# Substitutions in a minibinder against a DUF433 domain-containing protein

The target is a DUF433 domain-containing protein from unclassified Bacteroidota.

Target sequence: MELRRIVSQNPNVHSGDLVFAGTRVPVRHLVAYLKGGDSLDVFLEHFPTVERRQAEAFLEETEHDMEKRLNQEGPRADSASAR

Starting binder sequence: SEEEEAEILLAILEGLEEEAEEGFAKLRKLSKKTTDPELKKQADEILIAYGKLMEEIAAAKEEGEEVTEEAVEKLQGALDAINEKKEELAKAIQ

Predicted complex (target, then binder):
Amino acid sequence: MELRRIVSQNPNVHSGDLVFAGTRVPVRHLVAYLKGGDSLDVFLEHFPTVERRQAEAFLEETEHDMEKRLNQEGPRADSASAR
Amino acid sequence: SEEEEAEILLAILEGLEEEAEEGFAKLRKLSKKTTDPELKKQADEILIAYGKLMEEIAAAKEEGEEVTEEAVEKLQGALDAINEKKEELAKAIQ
Repeated sequence: MELRRIVSQNPNVHSGDLVFAGTRVPVRHLVAYLKGGDSLDVFLEHFPTVERRQAEAFLEETEHDMEKRLNQEGPRADSASAR
Repeated sequence: SEEEEAEILLAILEGLEEEAEEGFAKLRKLSKKTTDPELKKQADEILIAYGKLMEEIAAAKEEGEEVTEEAVEKLQGALDAINEKKEELAKAIQ
């Protein structure tokens, strides 16, 4: 799923907070729920404008992004990463 | 001036949003203290209402100078109604 279908950001909304695309629900609420021990199901029940596929895609993309960053930092990442 | 009036209305909206987030967080914590499934169901319904109101407040803030006193008053009234339901439920849980 394309990133722009998962999240969006508008400088005039929530002072530029990252929200789920097509909603005005900040992504930080999902993070707070999970950190607080609540399930994804509970989050989706309380914020019904957020689609399950969006929330799941956000979580998968975060893992994928971290993996990409580690691969770029392979044995020679220290000198080649200056950009 | 219109710019000054919009700044006042936007400040009110920020206060409404903060109050809604506070009420939401308090009810979420309170709902974990009860094992009564009917009270938990009522808490979930109120939490959903808070969440929807927070999205409506965000939409109003997005309008900037086009925000109206009538829109802000409607949002204040909605928040007051939700807070009242939360307070009634809080008494039942205690």

All structures and changes in binding described here are computed predictions, not measurements.

## Candidate 1: p.Phe24His

With p.Phe24His in the binder's first helix, predicted binding is stronger. Phenylalanine rests against target Tyr33 and Phe47. Histidine keeps this aromatic packing and adds a hydrogen bond to Tyr33, so a ring with polar atoms probably suits the site better. Nearby, binder Arg28 gains a hydrogen bond to the target backbone. This candidate becomes the baseline.

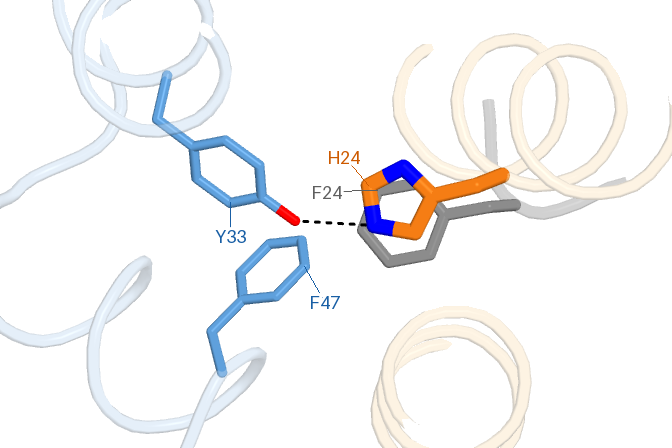
Binder p.Phe24His beside target Tyr33 and Phe47, with the old side chain in gray, the new one in orange and target residues in blue. The close-ups each come from a single predicted structure, whose polar contacts are dashed; some don't hold up in repeat predictions, and the text doesn't count them.

## Candidate 2: p.Asp44Asn

The substitution p.Asp44Asn, in the second helix, makes essentially no difference in silico. Aspartate hydrogen-bonds to target His46 but lies near the negative charge of target Glu45. Asparagine keeps the bond and removes that charge pairing, which suggests the repulsion costs little. The baseline is unchanged.

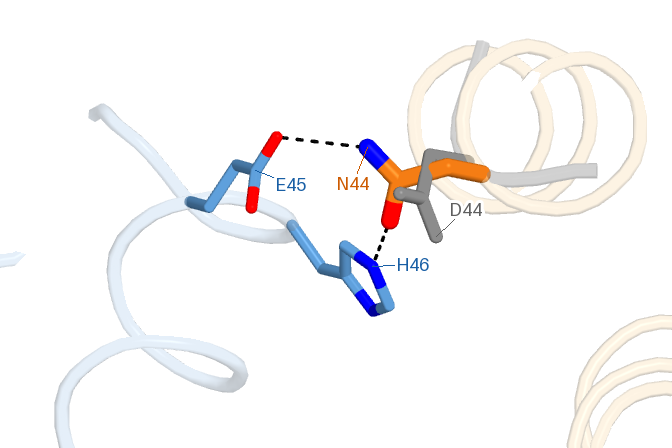
Binder p.Asp44Asn with target Glu45 and His46.

## Candidate 3: p.Asp44Glu and p.Ile48Leu

Combining p.Asp44Glu with p.Ile48Leu is predicted to be very harmful. Binder Glu44 still bonds to target His46 and still lies near Glu45, while binder Leu48 touches target Pro48 as well as His46. These local contacts do not explain the decline. Further along, binder Glu55 loses its hydrogen bond to the backbone of target Arg24, perhaps because the helix sits differently. Neither substitution is kept.

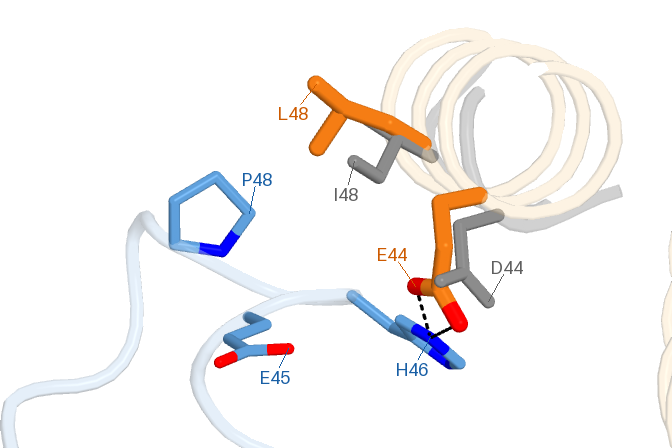
Binder p.Asp44Glu and p.Ile48Leu with target Glu45, His46 and Pro48.

## Candidate 4: p.His24Ile and p.Arg28Lys

The candidate carrying p.His24Ile and p.Arg28Lys is far less likely to bind, by the model, and cannot be placed reliably on the target. In the baseline, binder His24 and Arg28 both lie against target Tyr33, and the arginine also forms backbone hydrogen bonds and a salt bridge to target Asp38. Isoleucine has no polar ring, and lysine offers fewer hydrogen-bonding groups than arginine. Either loss could matter, and both substitutions are discarded.

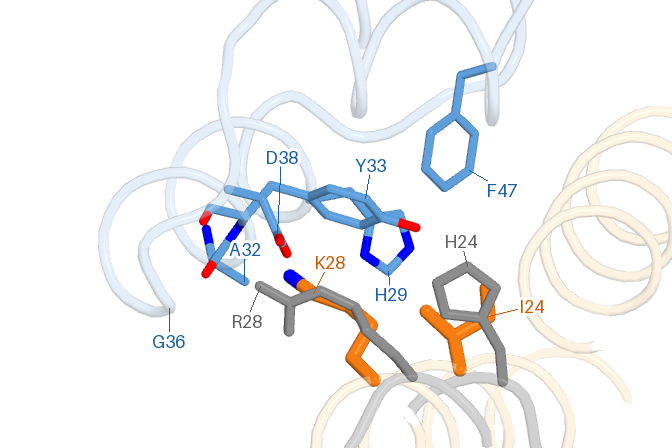
Binder p.His24Ile and p.Arg28Lys near target Ala32, Tyr33, Asp38 and Phe47.

## Candidate 5: p.Leu47Tyr and p.Ala58Asp

Predicted binding is much weaker with p.Leu47Tyr and p.Ala58Asp, and no dependable complex emerges. In the baseline, binder Leu47 meets target His46 and binder Ala58 meets target Arg24. Both replacements are larger and may crowd the interface. Aspartate might seem a natural partner for arginine, but a salt bridge needs room as well as opposite charges. The baseline stands.

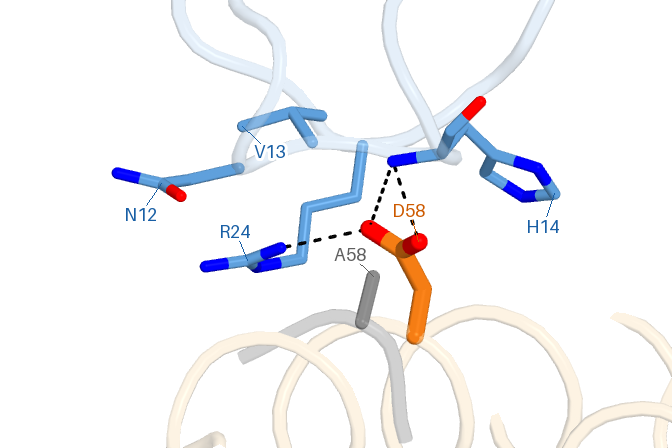
Binder p.Ala58Asp near target Asn12, Val13, His14 and Arg24.

## Candidate 6: p.Met54Val

On its own, p.Met54Val underperforms the baseline in silico by a wide margin. Methionine extends from the second helix to target Phe47, whereas the shorter, branched valine makes no lasting contact with the target. Binder Lys61 also lets go of target Asn12. The likely lesson is that position 54 needs reach as well as hydrophobicity, and methionine stays.

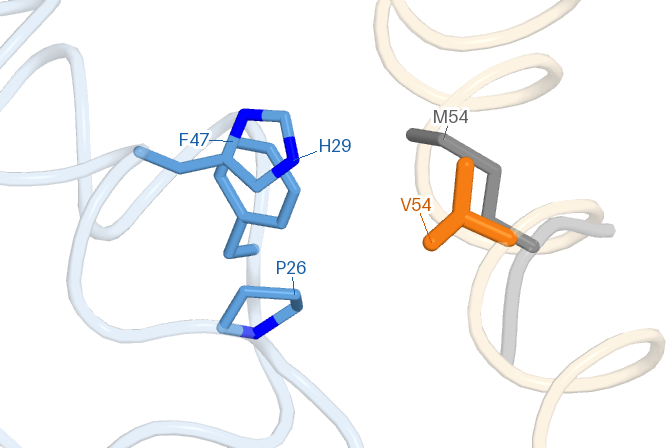
Binder p.Met54Val with target Pro26, His29 and Phe47.

## Candidate 7: p.Glu21Arg and p.Leu47Val

Together, p.Glu21Arg and p.Leu47Val are predicted to be harmful. Binder Glu21 forms a salt bridge with target Arg28 and touches target His14. Arginine gives up both and brings a positive charge close to another. Binder Val47 still contacts target His46, so the charge reversal is the more plausible cause, although it is not tested alone. The pair is dropped.

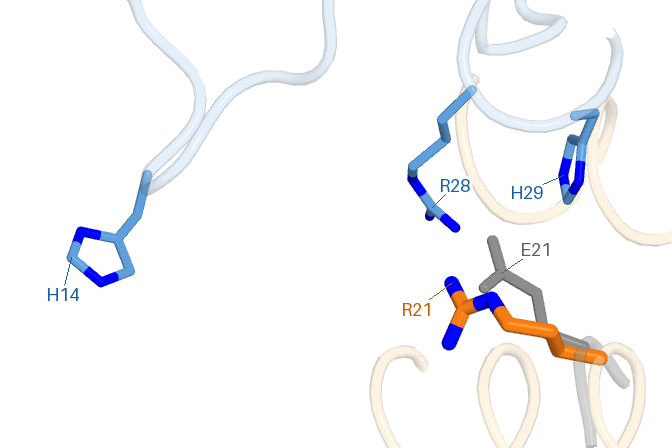
Binder p.Glu21Arg with target His14, Arg28 and His29.

## Candidate 8: p.Asp44Gln

With p.Asp44Gln, the binder is much less likely to bind, by the model. Glutamine hydrogen-bonds to target Glu45 and leans against His46, but the original hydrogen bond to His46 is gone. Asparagine is tolerated here, while glutamine and glutamate, each one carbon longer, both appear in much poorer candidates. Length therefore seems to matter more than charge. Binder Asp44 remains.

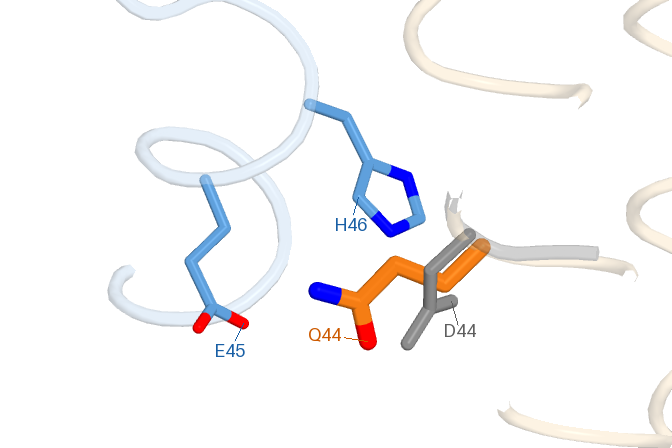
Binder p.Asp44Gln with target Glu45 and His46.

## Candidate 9: p.Glu18Asp

The substitution p.Glu18Asp is predicted to be harmless, though no help. Glutamate at this first-helix position has no persistent partner on the target, and aspartate only grazes target His14. Shortening a side chain at the margin of the interface apparently changes little, and the baseline is retained.

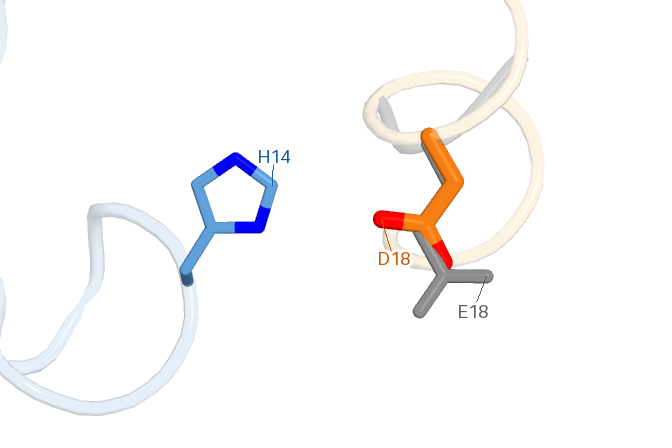
Binder p.Glu18Asp with target His14.

## Candidate 10: p.Glu55Asp

Predicted binding weakens with p.Glu55Asp. From the second helix, glutamate hydrogen-bonds to target Thr49 and the backbone of target Arg24, while lying against Arg24, Val25 and Thr49. Aspartate stays in touch with Arg24 and gains a salt bridge to it, but loses the hydrogen bonds and the other packing. The same shortening that is tolerated at position 18 probably leaves this carboxylate out of reach of its partners. Glutamate is kept.

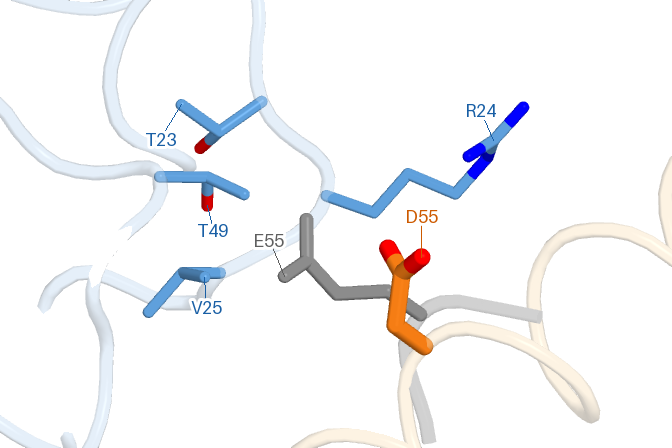
Binder p.Glu55Asp with target Thr23, Arg24, Val25 and Thr49.

## Candidate 11: p.Asp44Asn and p.Lys61His

Pairing p.Asp44Asn with p.Lys61His leaves predicted binding about level. Binder Asn44 again preserves the hydrogen bond to target His46. Binder Lys61 touches target Asn12 and bonds to its backbone, whereas histidine rests against target His14 instead. The lysine's contacts thus appear replaceable, but the baseline does not change.

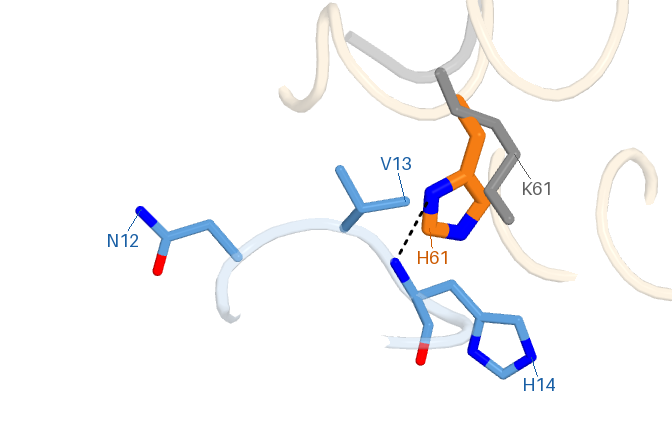
Binder p.Lys61His with target Asn12, Val13 and His14.

## Candidate 12: p.Leu47Ala and p.Ala60Gly

The combination of p.Leu47Ala and p.Ala60Gly outperforms the baseline in silico. Binder Ala47 maintains contact with target His46 despite its small size, and position 60 has no stable contact before or after. Less bulk may let the second helix settle more comfortably, but the contacts show no clear cause, and neither substitution can be credited alone. Both enter the baseline.

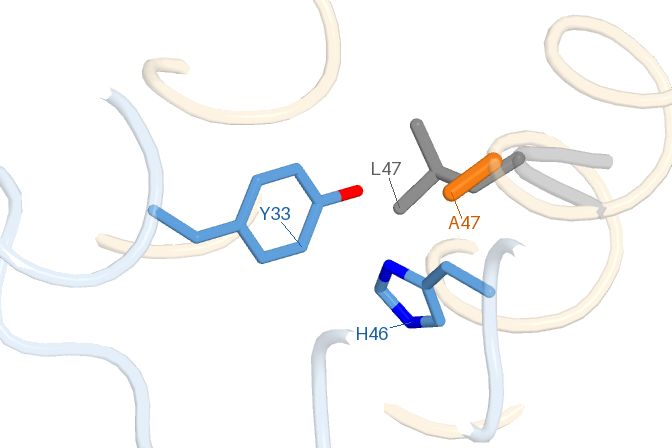
Binder p.Leu47Ala with target Tyr33 and His46.

## Candidate 13: p.Glu14Arg and p.Glu18Ala

Introducing p.Glu14Arg and p.Glu18Ala has no appreciable effect in silico. Binder Glu14 only brushes target Ser15, and neither Arg14 nor Ala18 engages the target consistently. Elsewhere, binder Glu17 gains a hydrogen bond to target His14 while binder Lys61 releases target Asn12. These two first-helix glutamates seem dispensable, but the substitutions are not adopted.

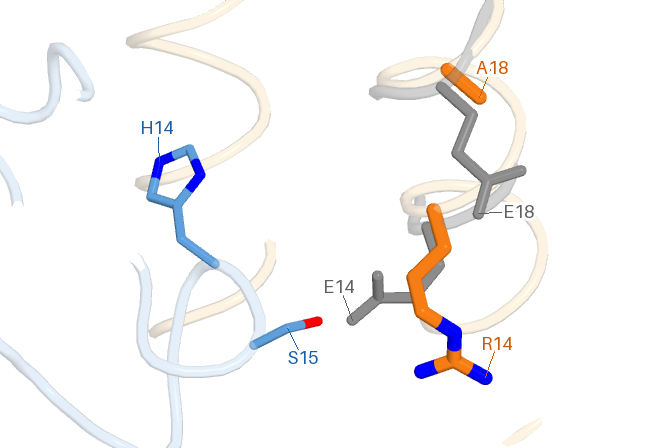
Binder p.Glu14Arg and p.Glu18Ala with target His14 and Ser15.

## Candidate 14: p.Glu14Tyr and p.Lys74Glu

With p.Glu14Tyr and p.Lys74Glu, the binder is more likely to bind, by the model. Where glutamate hardly meets the target, binder Tyr14 hydrogen-bonds to the backbone of target His14. Binder Glu17 and Glu21 lose contact with that histidine and now lie near the like-charged target Asp17, an apparently tolerable cost. Position 74, in the third helix, stays clear of the target. The tyrosine's new bond is a plausible source of the gain, though its effect is not isolated. This candidate is the new baseline.

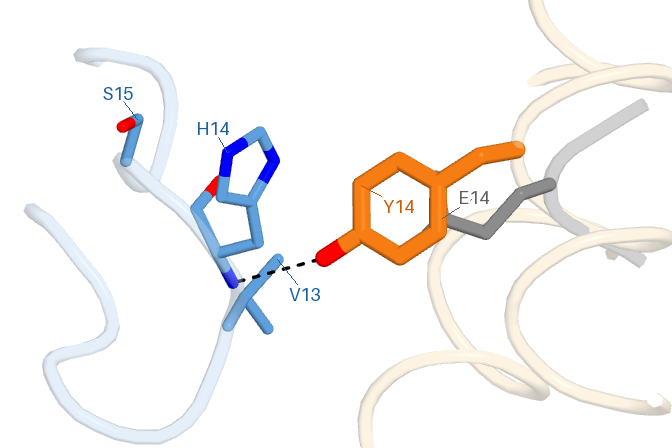
Binder p.Glu14Tyr with target Val13, His14 and Ser15.

## Candidate 15: p.Ala47Asn and p.Glu55Thr

The substitutions p.Ala47Asn and p.Glu55Thr are predicted to be severely harmful. Binder Asn47 still touches target His46, but Thr55 retains only its contact with target Arg24. As with aspartate, the hydrogen bonds to Thr49 and the Arg24 backbone disappear, again suggesting insufficient reach. Added bulk at position 47 may contribute too. The baseline stays as it is.

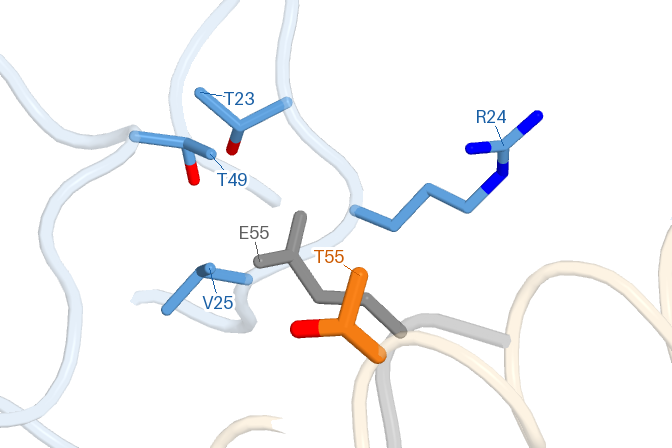
Binder p.Glu55Thr with target Thr23, Arg24, Val25 and Thr49.

## Candidate 16: p.Arg28Thr and p.Glu55Tyr

A binder with p.Arg28Thr and p.Glu55Tyr greatly underperforms in silico, and its position on the target is uncertain. Threonine cannot reproduce the salt bridge from binder Arg28 to target Asp38 and is probably too short to cover Tyr33 and His46. Tyrosine has length, but puts a bulky ring where the carboxylate of Glu55 fits. Both interface helices are altered at once, so the damage cannot be apportioned. Neither change is carried forward.

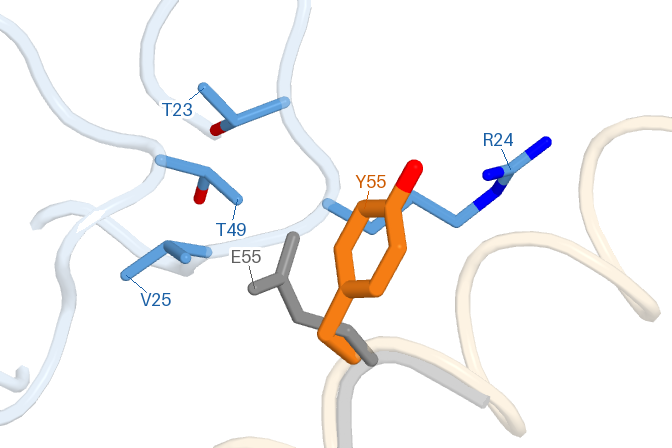
Binder p.Glu55Tyr, laid onto the earlier design's pose, with target Thr23, Arg24, Val25 and Thr49.

## Candidate 17: p.Glu21Lys and p.Ile48Glu

Predicted binding falls sharply with p.Glu21Lys and p.Ile48Glu. Lysine at binder position 21 forfeits the salt bridge to target Arg28 and the contact with His29, echoing the earlier charge reversal. Binder Ile48 lies against target Glu45 and His46. Its replacement touches His46 and Pro48, but brings a negative charge to an already acidic neighborhood. Binder Tyr14 also loses its hydrogen bond. Either substitution could be responsible, and both are set aside.

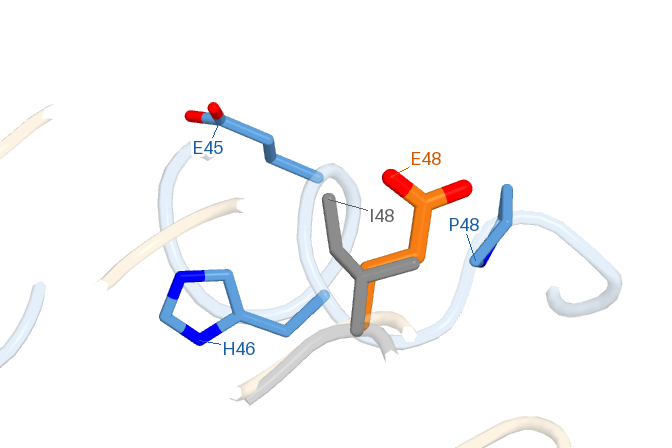
Binder p.Ile48Glu with target Glu45, His46 and Pro48.

## What the predictions favor

The best design overall is candidate 14, which carries p.Glu14Tyr, p.Phe24His, p.Leu47Ala, p.Ala60Gly and p.Lys74Glu. Its predicted binding is far stronger than that of the starting binder, and its interface is modelled with confidence.

Final binder sequence: SEEEEAEILLAILYGLEEEAEEGHAKLRKLSKKTTDPELKKQADEIAIAYGKLMEEIAAGKEEGEEVTEEAVEELQGALDAINEKKEELAKAIQ

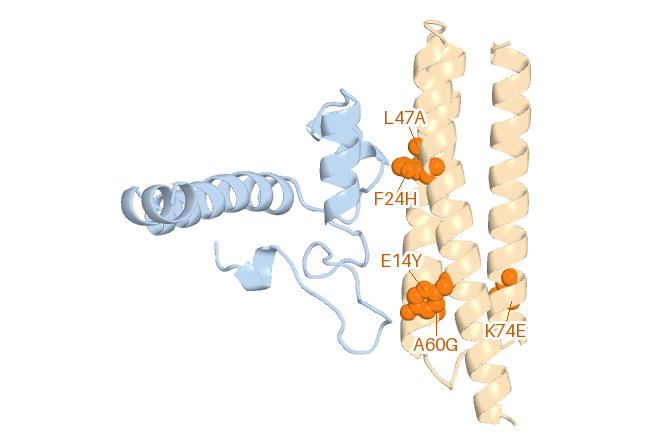
The final complex, with the target in pale blue, the binder in pale orange and the side chains that differ from the start as orange spheres.

On the binder's first helix, the predictions favor a polar ring, histidine, at position 24 against target Tyr33 and Phe47. They also favor complementary charges: Glu21 faces target Arg28, while binder Arg28 and Lys32 face target Asp38. Tyrosine at position 14 can reach the backbone of target His14, though its support comes from a paired substitution.

On the second helix, side-chain length appears decisive. Position 54 suits a long hydrophobic residue that reaches target Phe47, and position 55 suits glutamate, which bonds to target Thr49 and the Arg24 backbone. Around target His46, the preferred arrangement is a short aspartate or asparagine at binder position 44, with alanine at 47 and isoleucine at 48, the last two judged only in combinations. Binder Ala58, Ala59 and Glu62 complete the surface against target Arg24.

The predictions argue against lengthening residue 44 or shortening residues 54 and 55. Less directly, they discourage a positive charge at 21, replacing binder Arg28, and adding bulk at 47 or 58.